Q: A histidine sits at the heart of this site, ringed by the binder's tyrosines and acidic side chains. It belongs to a DUF504 domain-containing protein from Thermoplasmata.

The target sequence is: MTVKLLMKTVSLLNKLKWDSRYDFSKVRVWYVSRGEPDDMVFVDGDDIHVIGRAFLETARGYVPHHRIVKIEYEGQEIFRLSS

The starting minibinder, 83 residues long, is: SPEELVKRIYRLAEEIGKGPDPAIHPIFSDYIDEYLPEIKTEEGLEKIVEAAEKIVKMRNVEEAGDVLMDALLEADEIEEAAQ

Backbone model:
Amino acid sequence: MTVKLLMKTVSLLNKLKWDSRYDFSKVRVWYVSRGEPDDMVFVDGDDIHVIGRAFLETARGYVPHHRIVKIEYEGQEIFRLSS
Amino acid sequence: SPEELVKRIYRLAEEIGKGPDPAIHPIFSDYIDEYLPEIKTEEGLEKIVEAAEKIVKMRNVEEAGDVLMDALLEADEIEEAAQ
Repeated sequence: MTVKLLMKTVSLLNKLKWDSRYDFSKVRVWYVSRGEPDDMVFVDGDDIHVIGRAFLETARGYVPHHRIVKIEYEGQEIFRLSS
Repeated sequence: SPEELVKRIYRLAEEIGKGPDPAIHPIFSDYIDEYLPEIKTEEGLEKIVEAAEKIVKMRNVEEAGDVLMDALLEADEIEEAAQ
């Protein structure tokens, strides 16, 4: 996964948060976490506090962007990182 | 040498964990584990060393993440040019 692809992820999340056409509370970010079924968990937009350049600050802690697998909006997949 | 630069990066990662804001250590280490194997040139590795040296002294995890991402982007550009 390239560093440039990570920047597209950050740009998309910022668009979803700050563009008035979108409701960030409808966002769900899926990421890899050790110890979970299929090593995947999610965080919803209401629990994402800061979209940083290197990581998300969430209610569950820090999530490095390269761990993100997919992003859903209103239950529909809008972005996927193939690993 | 590239080998010596890699060893220095890991020593600096340990120093980050002992620094004024140890919260960046797991994030730094997670990114280094993912991306360091793709950085082959001394010039690319030196960008990571320079970033780590700055990050050791930092007190703000978000600012440290910015420094880390800038270094990874620069190293990626250097590796692409060297291909």

How do the two meet?

A: Binder helix 2 lies against that histidine, target His66, and its neighbours Pro64 and Arg67. Binder helix 4 runs from target Phe55 and Arg53 to Val3 and Lys4. All structures and outcomes here are computed predictions, judged at the interface, and none is measured.

Q: Call the best design so far the parent. What does Asp30→Gly/Tyr31→Phe do in its helix 2?

A: The mutant comes out far behind in the prediction. Glycine gives up the salt bridge to target Arg67 and the hydrogen bond to His66. Phenylalanine keeps much of the ring's packing but, lacking a hydroxyl, cannot bond to the target backbone at Ala54 and His65. Either loss could be responsible.

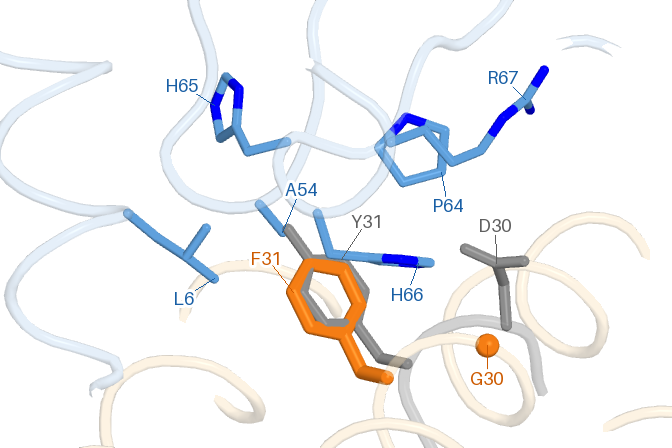
Asp30→Gly/Tyr31→Phe, with old side chains gray, new ones orange, and target Leu6, Ala54, Pro64, His65, His66 and Arg67 blue. Dashes in these pictures mark polar contacts in a single prediction; a bond that most other predictions lack is treated as absent in the text.

Q: What about Met69→Glu/Asp76→Glu in helix 4?

A: It underperforms badly in silico, and the binder can no longer be placed reliably. Binder Met69 lies against target Met7, Arg53 and Ala54, a partly greasy spot where a carboxylate is probably unwelcome. Binder Asp76 only grazes the target in the parent.

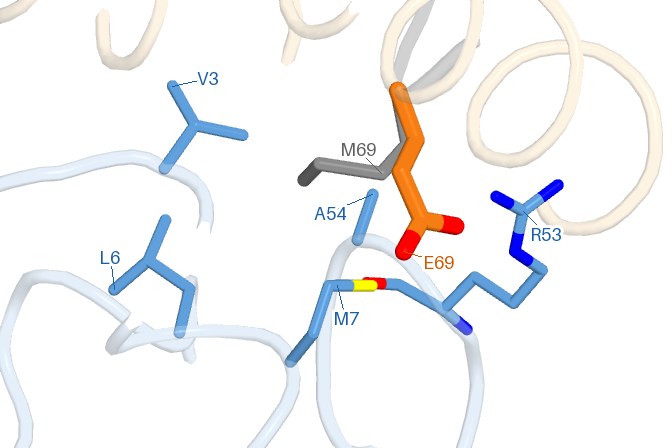
Met69→Glu overlaid on the parent's pose, with target Val3, Leu6, Met7, Arg53 and Ala54.

Q: And Val61→Met/Asp70→Glu, in the same helix?

A: The prediction is about level, so the parent stays. Methionine covers target Phe55 and Tyr62 as valine does, and glutamate keeps the salt bridge to target Arg53. Both positions seem to accept a longer side chain of similar chemistry.

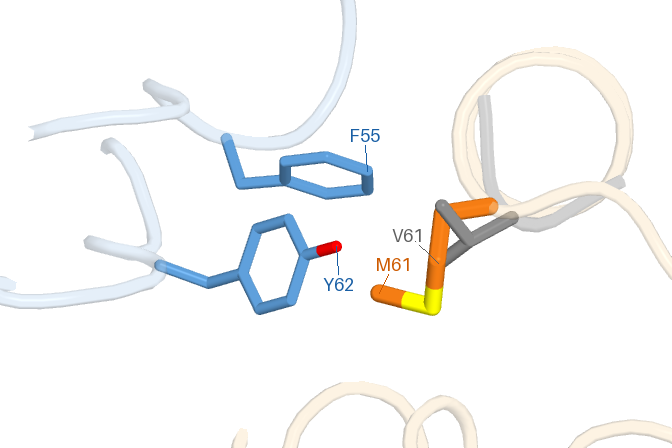
Val61→Met beside target Phe55 and Tyr62.

Q: How does Glu62→Asp/Asp66→Asn fare, also in helix 4?

A: It roughly ties in silico and is not kept. The shorter acid stops resting against target Glu57 but stays near its negative charge, so any repulsion probably remains. Binder position 66 only brushes target Arg53 either way.

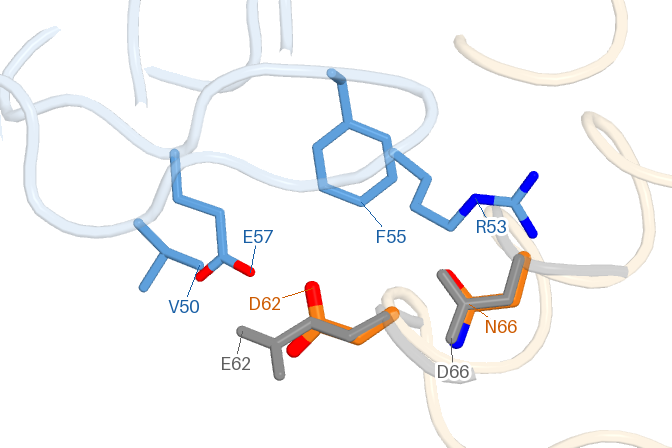
Glu62→Asp/Asp66→Asn with target Val50, Arg53, Phe55 and Glu57.

Q: What happens with Gly65→Leu/Glu80→Thr along that helix?

A: This mutant falls far behind in the prediction. Leucine adds packing against target Ala54 and Phe55, but threonine drops the salt bridge to target Lys4. Binder Asp30 and Met69 also slip off target Pro64 and Met7, respectively. The cost may lie in the lost charge, or in new bulk shifting the fit.

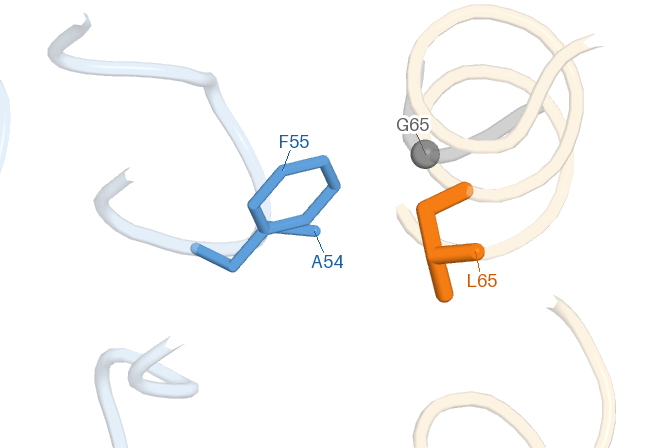
Gly65→Leu beside target Ala54 and Phe55.

Q: And Asp70→Gly/Leu72→Asn, in the middle of helix 4?

A: It underperforms heavily in silico, with no dependable binding pose. The edits remove the acid that pairs with target Arg53 and put a polar group where leucine covers target Val3. Glycine may also loosen the helix, and these effects cannot be separated.

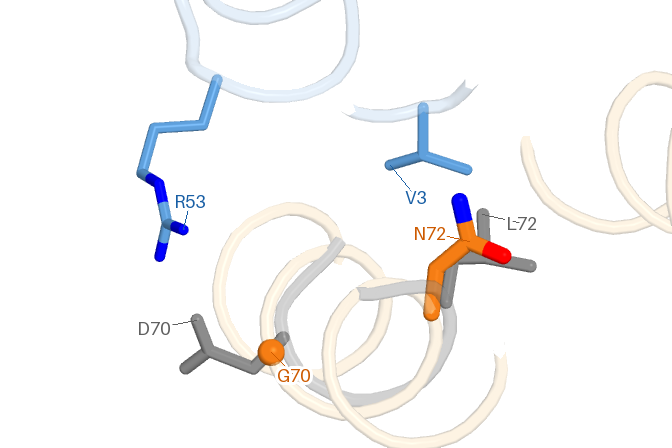
Asp70→Gly/Leu72→Asn overlaid on the parent's pose, with target Val3 and Arg53.

Q: Back in helix 2, what does Glu34→His/Tyr35→Gln do?

A: It comes out behind in the prediction. Histidine still leans on target His66. Glutamine, however, hardly reaches target Val3 and Leu6, and loses tyrosine's contact with His66 and its hydrogen bond to the Met1 backbone. That makes the missing tyrosine the likelier cause.

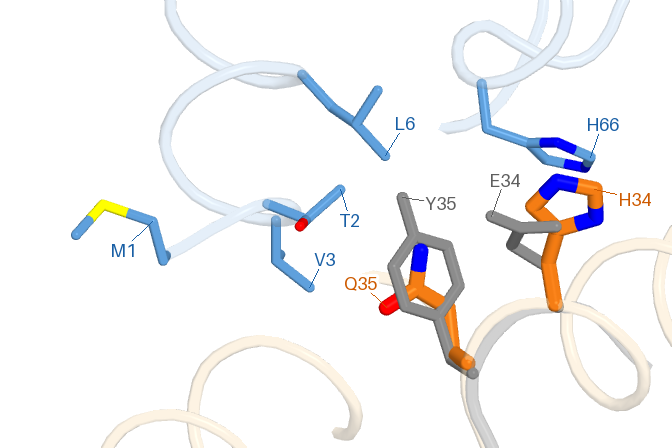
Glu34→His/Tyr35→Gln with target Met1, Thr2, Val3, Leu6 and His66.

Q: What about Leu72→Arg/Glu80→Phe in helix 4?

A: The prediction puts it far behind and leaves its placement uncertain. Arginine brings charge to a hydrophobic contact with target Val3, while phenylalanine cannot replace the salt bridge to target Lys4. Both are plausible mismatches.

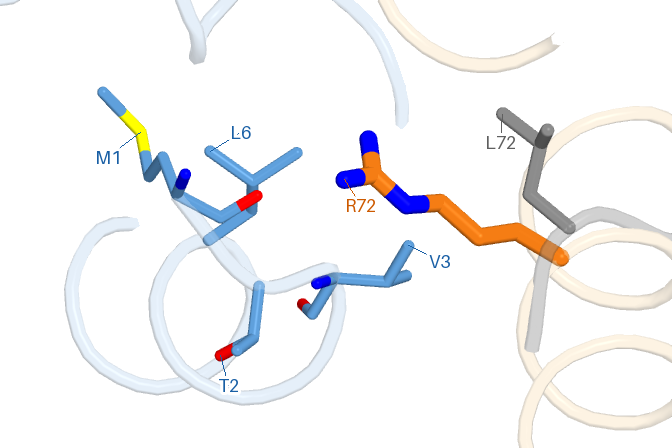
Leu72→Arg overlaid on the parent's pose, with target Met1, Thr2, Val3 and Leu6.

Q: And Ile27→Trp/Leu72→Ala, with an edit in each of those helices?

A: It underperforms by a wide margin in silico, and no trustworthy pose emerges. In the parent, binder Ile27 fits against target Phe55 and Tyr62. Tryptophan may be too large there, and alanine may be too short to cover target Val3.

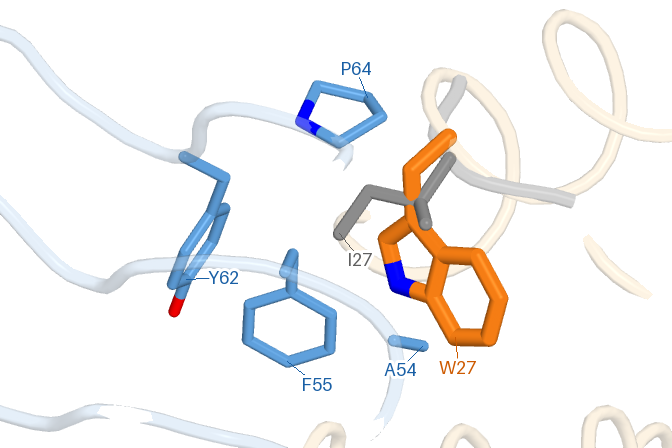
Ile27→Trp overlaid on the parent's pose, with target Ala54, Phe55, Tyr62 and Pro64.

Q: How does Ile27→Lys/Asp76→Pro compare?

A: It lands far behind in the prediction, again without a reliable pose. Lysine puts a charge by the target's aromatic patch, and proline, having no backbone NH, probably disturbs binder helix 4. Either might be enough.

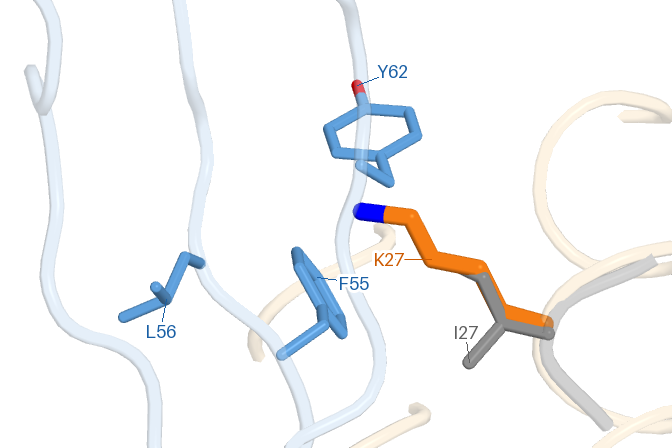
Ile27→Lys overlaid on the parent's pose, with target Phe55, Leu56 and Tyr62.

Q: What comes of Ile24→Arg/Glu34→Ala in helix 2?

A: The mutant underperforms in silico. Isoleucine only skims target Phe55, and arginine finds no lasting partner. Alanine still touches target His66, while binder Ala23 gains contact with target Tyr62. The contacts do not explain this decline.

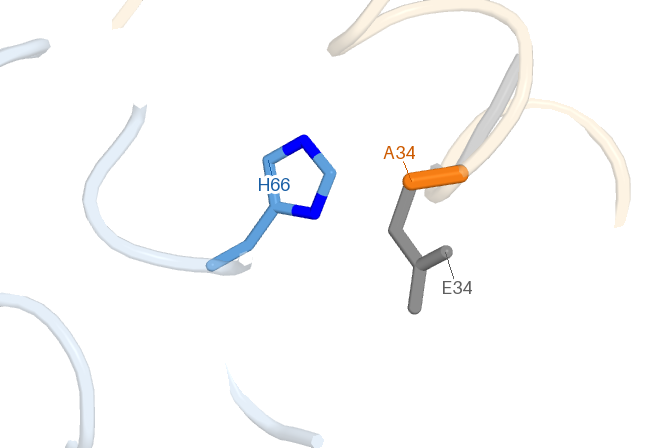
Glu34→Ala beside target His66.

Q: And Asp33→Glu/Glu77→Asp, in helices 2 and 4?

A: It comes out ahead in the prediction and becomes the parent. Neither original acid has a steady partner, but the longer Glu33 forms a salt bridge with target Arg34, and the shorter Asp77 forms one with target Lys4. That lysine also gains a salt bridge from binder Asp76 and packing from binder Leu73. With charge unchanged, the benefit probably comes from placement, though neither edit can claim it alone.

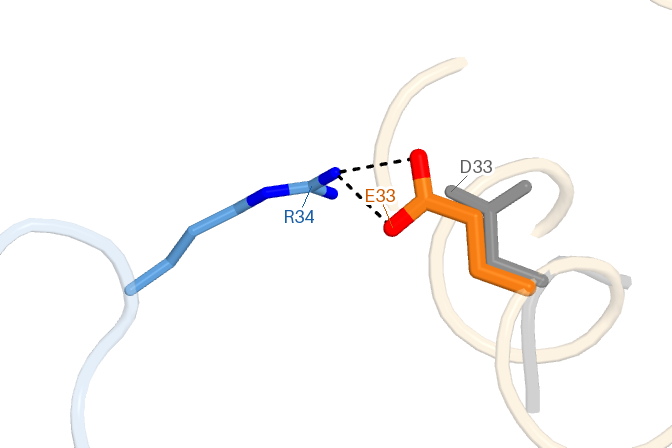
Asp33→Glu beside target Arg34.

Q: On that parent, what does Asp30→Trp/Tyr31→Asn do?

A: It underperforms severely in silico. Tryptophan lies against target Tyr62 and Pro64 but forfeits the salt bridges to Arg34 and Arg67 and the hydrogen bond to His66. Asparagine still bonds to the target's Ala54 backbone, without tyrosine's packing or its bond to His65. Binder Glu33 loses its salt bridge too. The new bulk appears a poor substitute for this network.

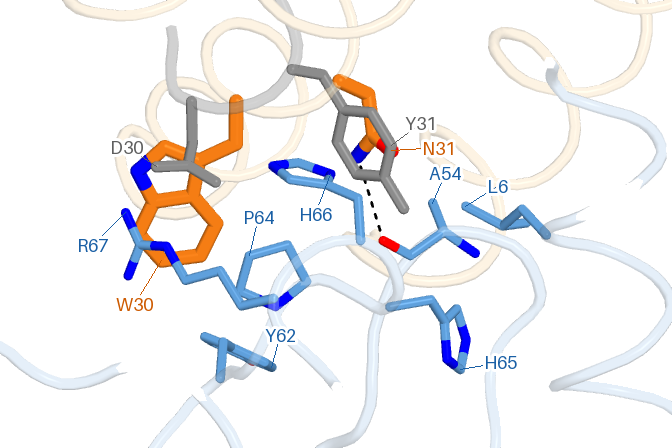
Asp30→Trp/Tyr31→Asn with target Leu6, Ala54, Tyr62, Pro64, His65, His66 and Arg67.

Q: What about Glu33→Arg/Asp76→Ser?

A: The prediction is about even, and the parent is retained. Arginine sits near the like charge of target Arg67, binder positions 30 and 33 lose their salt bridges to target Arg34, and serine loses the one to target Lys4. Binder Met69 replaces Leu72 against target Val3. Those particular bridges therefore look dispensable.

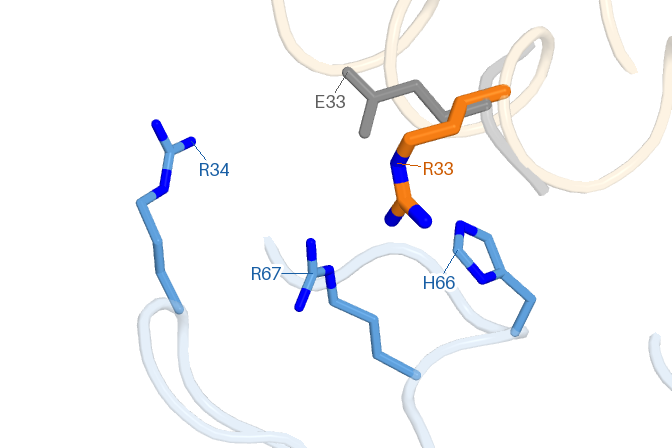
Glu33→Arg with target Arg34, His66 and Arg67.

Q: How does Glu34→Tyr/Asp77→Glu turn out?

A: It comes out behind in the prediction. Tyrosine adds packing and a backbone hydrogen bond at target Met1, but binder Tyr35 loses touch with target His66. With glutamate back at binder position 77, target Lys4 loses that salt bridge and its contacts with binder Leu73 and Asp76. This hints that the shorter acid matters, although the tyrosine may share the blame.

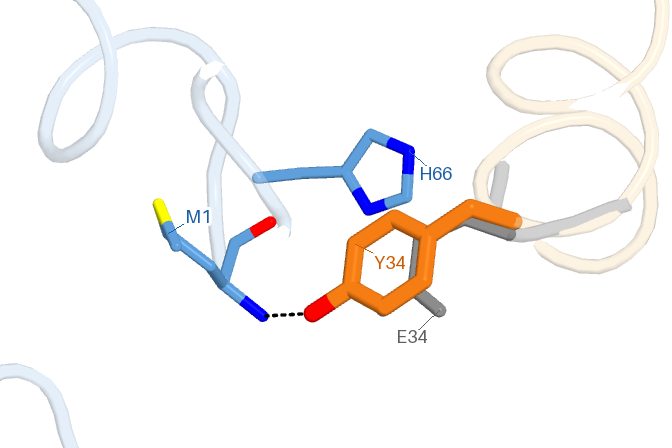
Glu34→Tyr beside target Met1 and His66.

Q: What does Asp30→Ala/Glu38→Ile do in helix 2?

A: It underperforms in silico. Alanine hydrogen-bonds to target His66 through its backbone, but has no carboxylate to pair with target Arg34 and Arg67, and binder Glu33 loses its salt bridge as well. Binder position 38 has no lasting contact with either side chain, so the missing aspartate is the more probable cause.

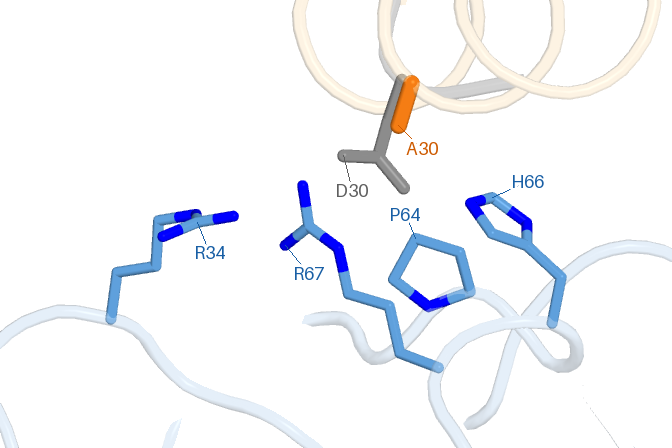
Asp30→Ala with target Arg34, Pro64, His66 and Arg67.

Q: And Glu34→Lys/Asp76→Glu?

A: This mutant outperforms the parent in silico and replaces it. Lysine rests on target His66 as glutamate does. Binder Glu76 keeps the salt bridge to target Lys4, packs against Met1 and Val3, and hydrogen-bonds to the backbone of Thr2, Val3 and Lys4. Its extra length probably lets it cap the free NH groups where that target helix begins. Binder Tyr35 and Glu38 also gain hydrogen bonds, to target Thr2 and the Met1 backbone respectively.

The contacts point to Glu76, but no mutant isolates it. Its presence here also suggests that Met69→Glu is the harmful half of their earlier pairing.

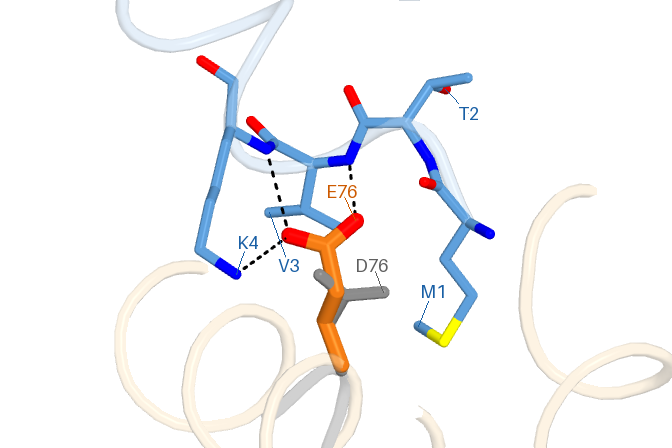
Asp76→Glu with target Met1, Thr2, Val3 and Lys4.

Q: Which design is best overall?

A: The one carrying Asp33→Glu/Glu34→Lys/Asp76→Glu/Glu77→Asp. It comes out far ahead of the starting design in the prediction, with a confidently modelled interface.

Its sequence is: SPEELVKRIYRLAEEIGKGPDPAIHPIFSDYIEKYLPEIKTEEGLEKIVEAAEKIVKMRNVEEAGDVLMDALLEAEDIEEAAQ

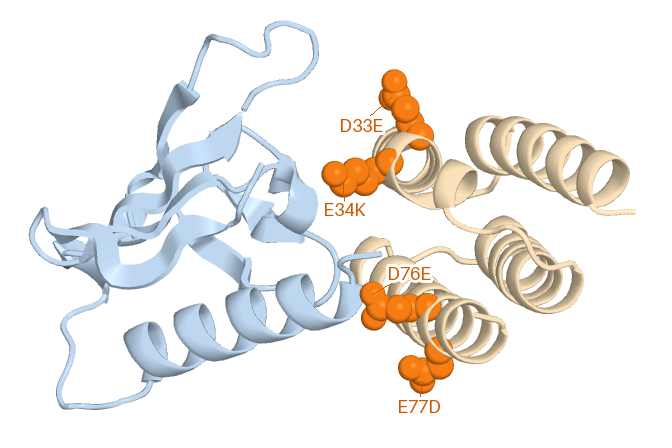
The whole final complex, with the target pale blue, the binder pale orange and the side chains that differ from the start as orange spheres.

Q: So what does this target want from a binder?

A: Around target His66, the predictions favor an aspartate at binder position 30, which also pairs with target Arg67, and tyrosines at 31 and 35, which supply both packing and hydrogen bonds. They favor medium-sized hydrophobic side chains at binder positions 27 and 61 against target Phe55 and Tyr62, and at 69, 72 and 73 over target Val3 and Met7. Acids complete the interface: binder position 70 meets target Arg53, while 76, 77 and 80 surround target Lys4. Length appears to matter there, with glutamate preferred at 76 to reach the target backbone and aspartate at 77.

Because the edits come in pairs, the cautions are inferences. The predictions weigh against charge or large changes of size at binder positions 27 and 72, an acid at 69, proline within helix 4, and giving up either tyrosine or the acids at 30, 70 and 80.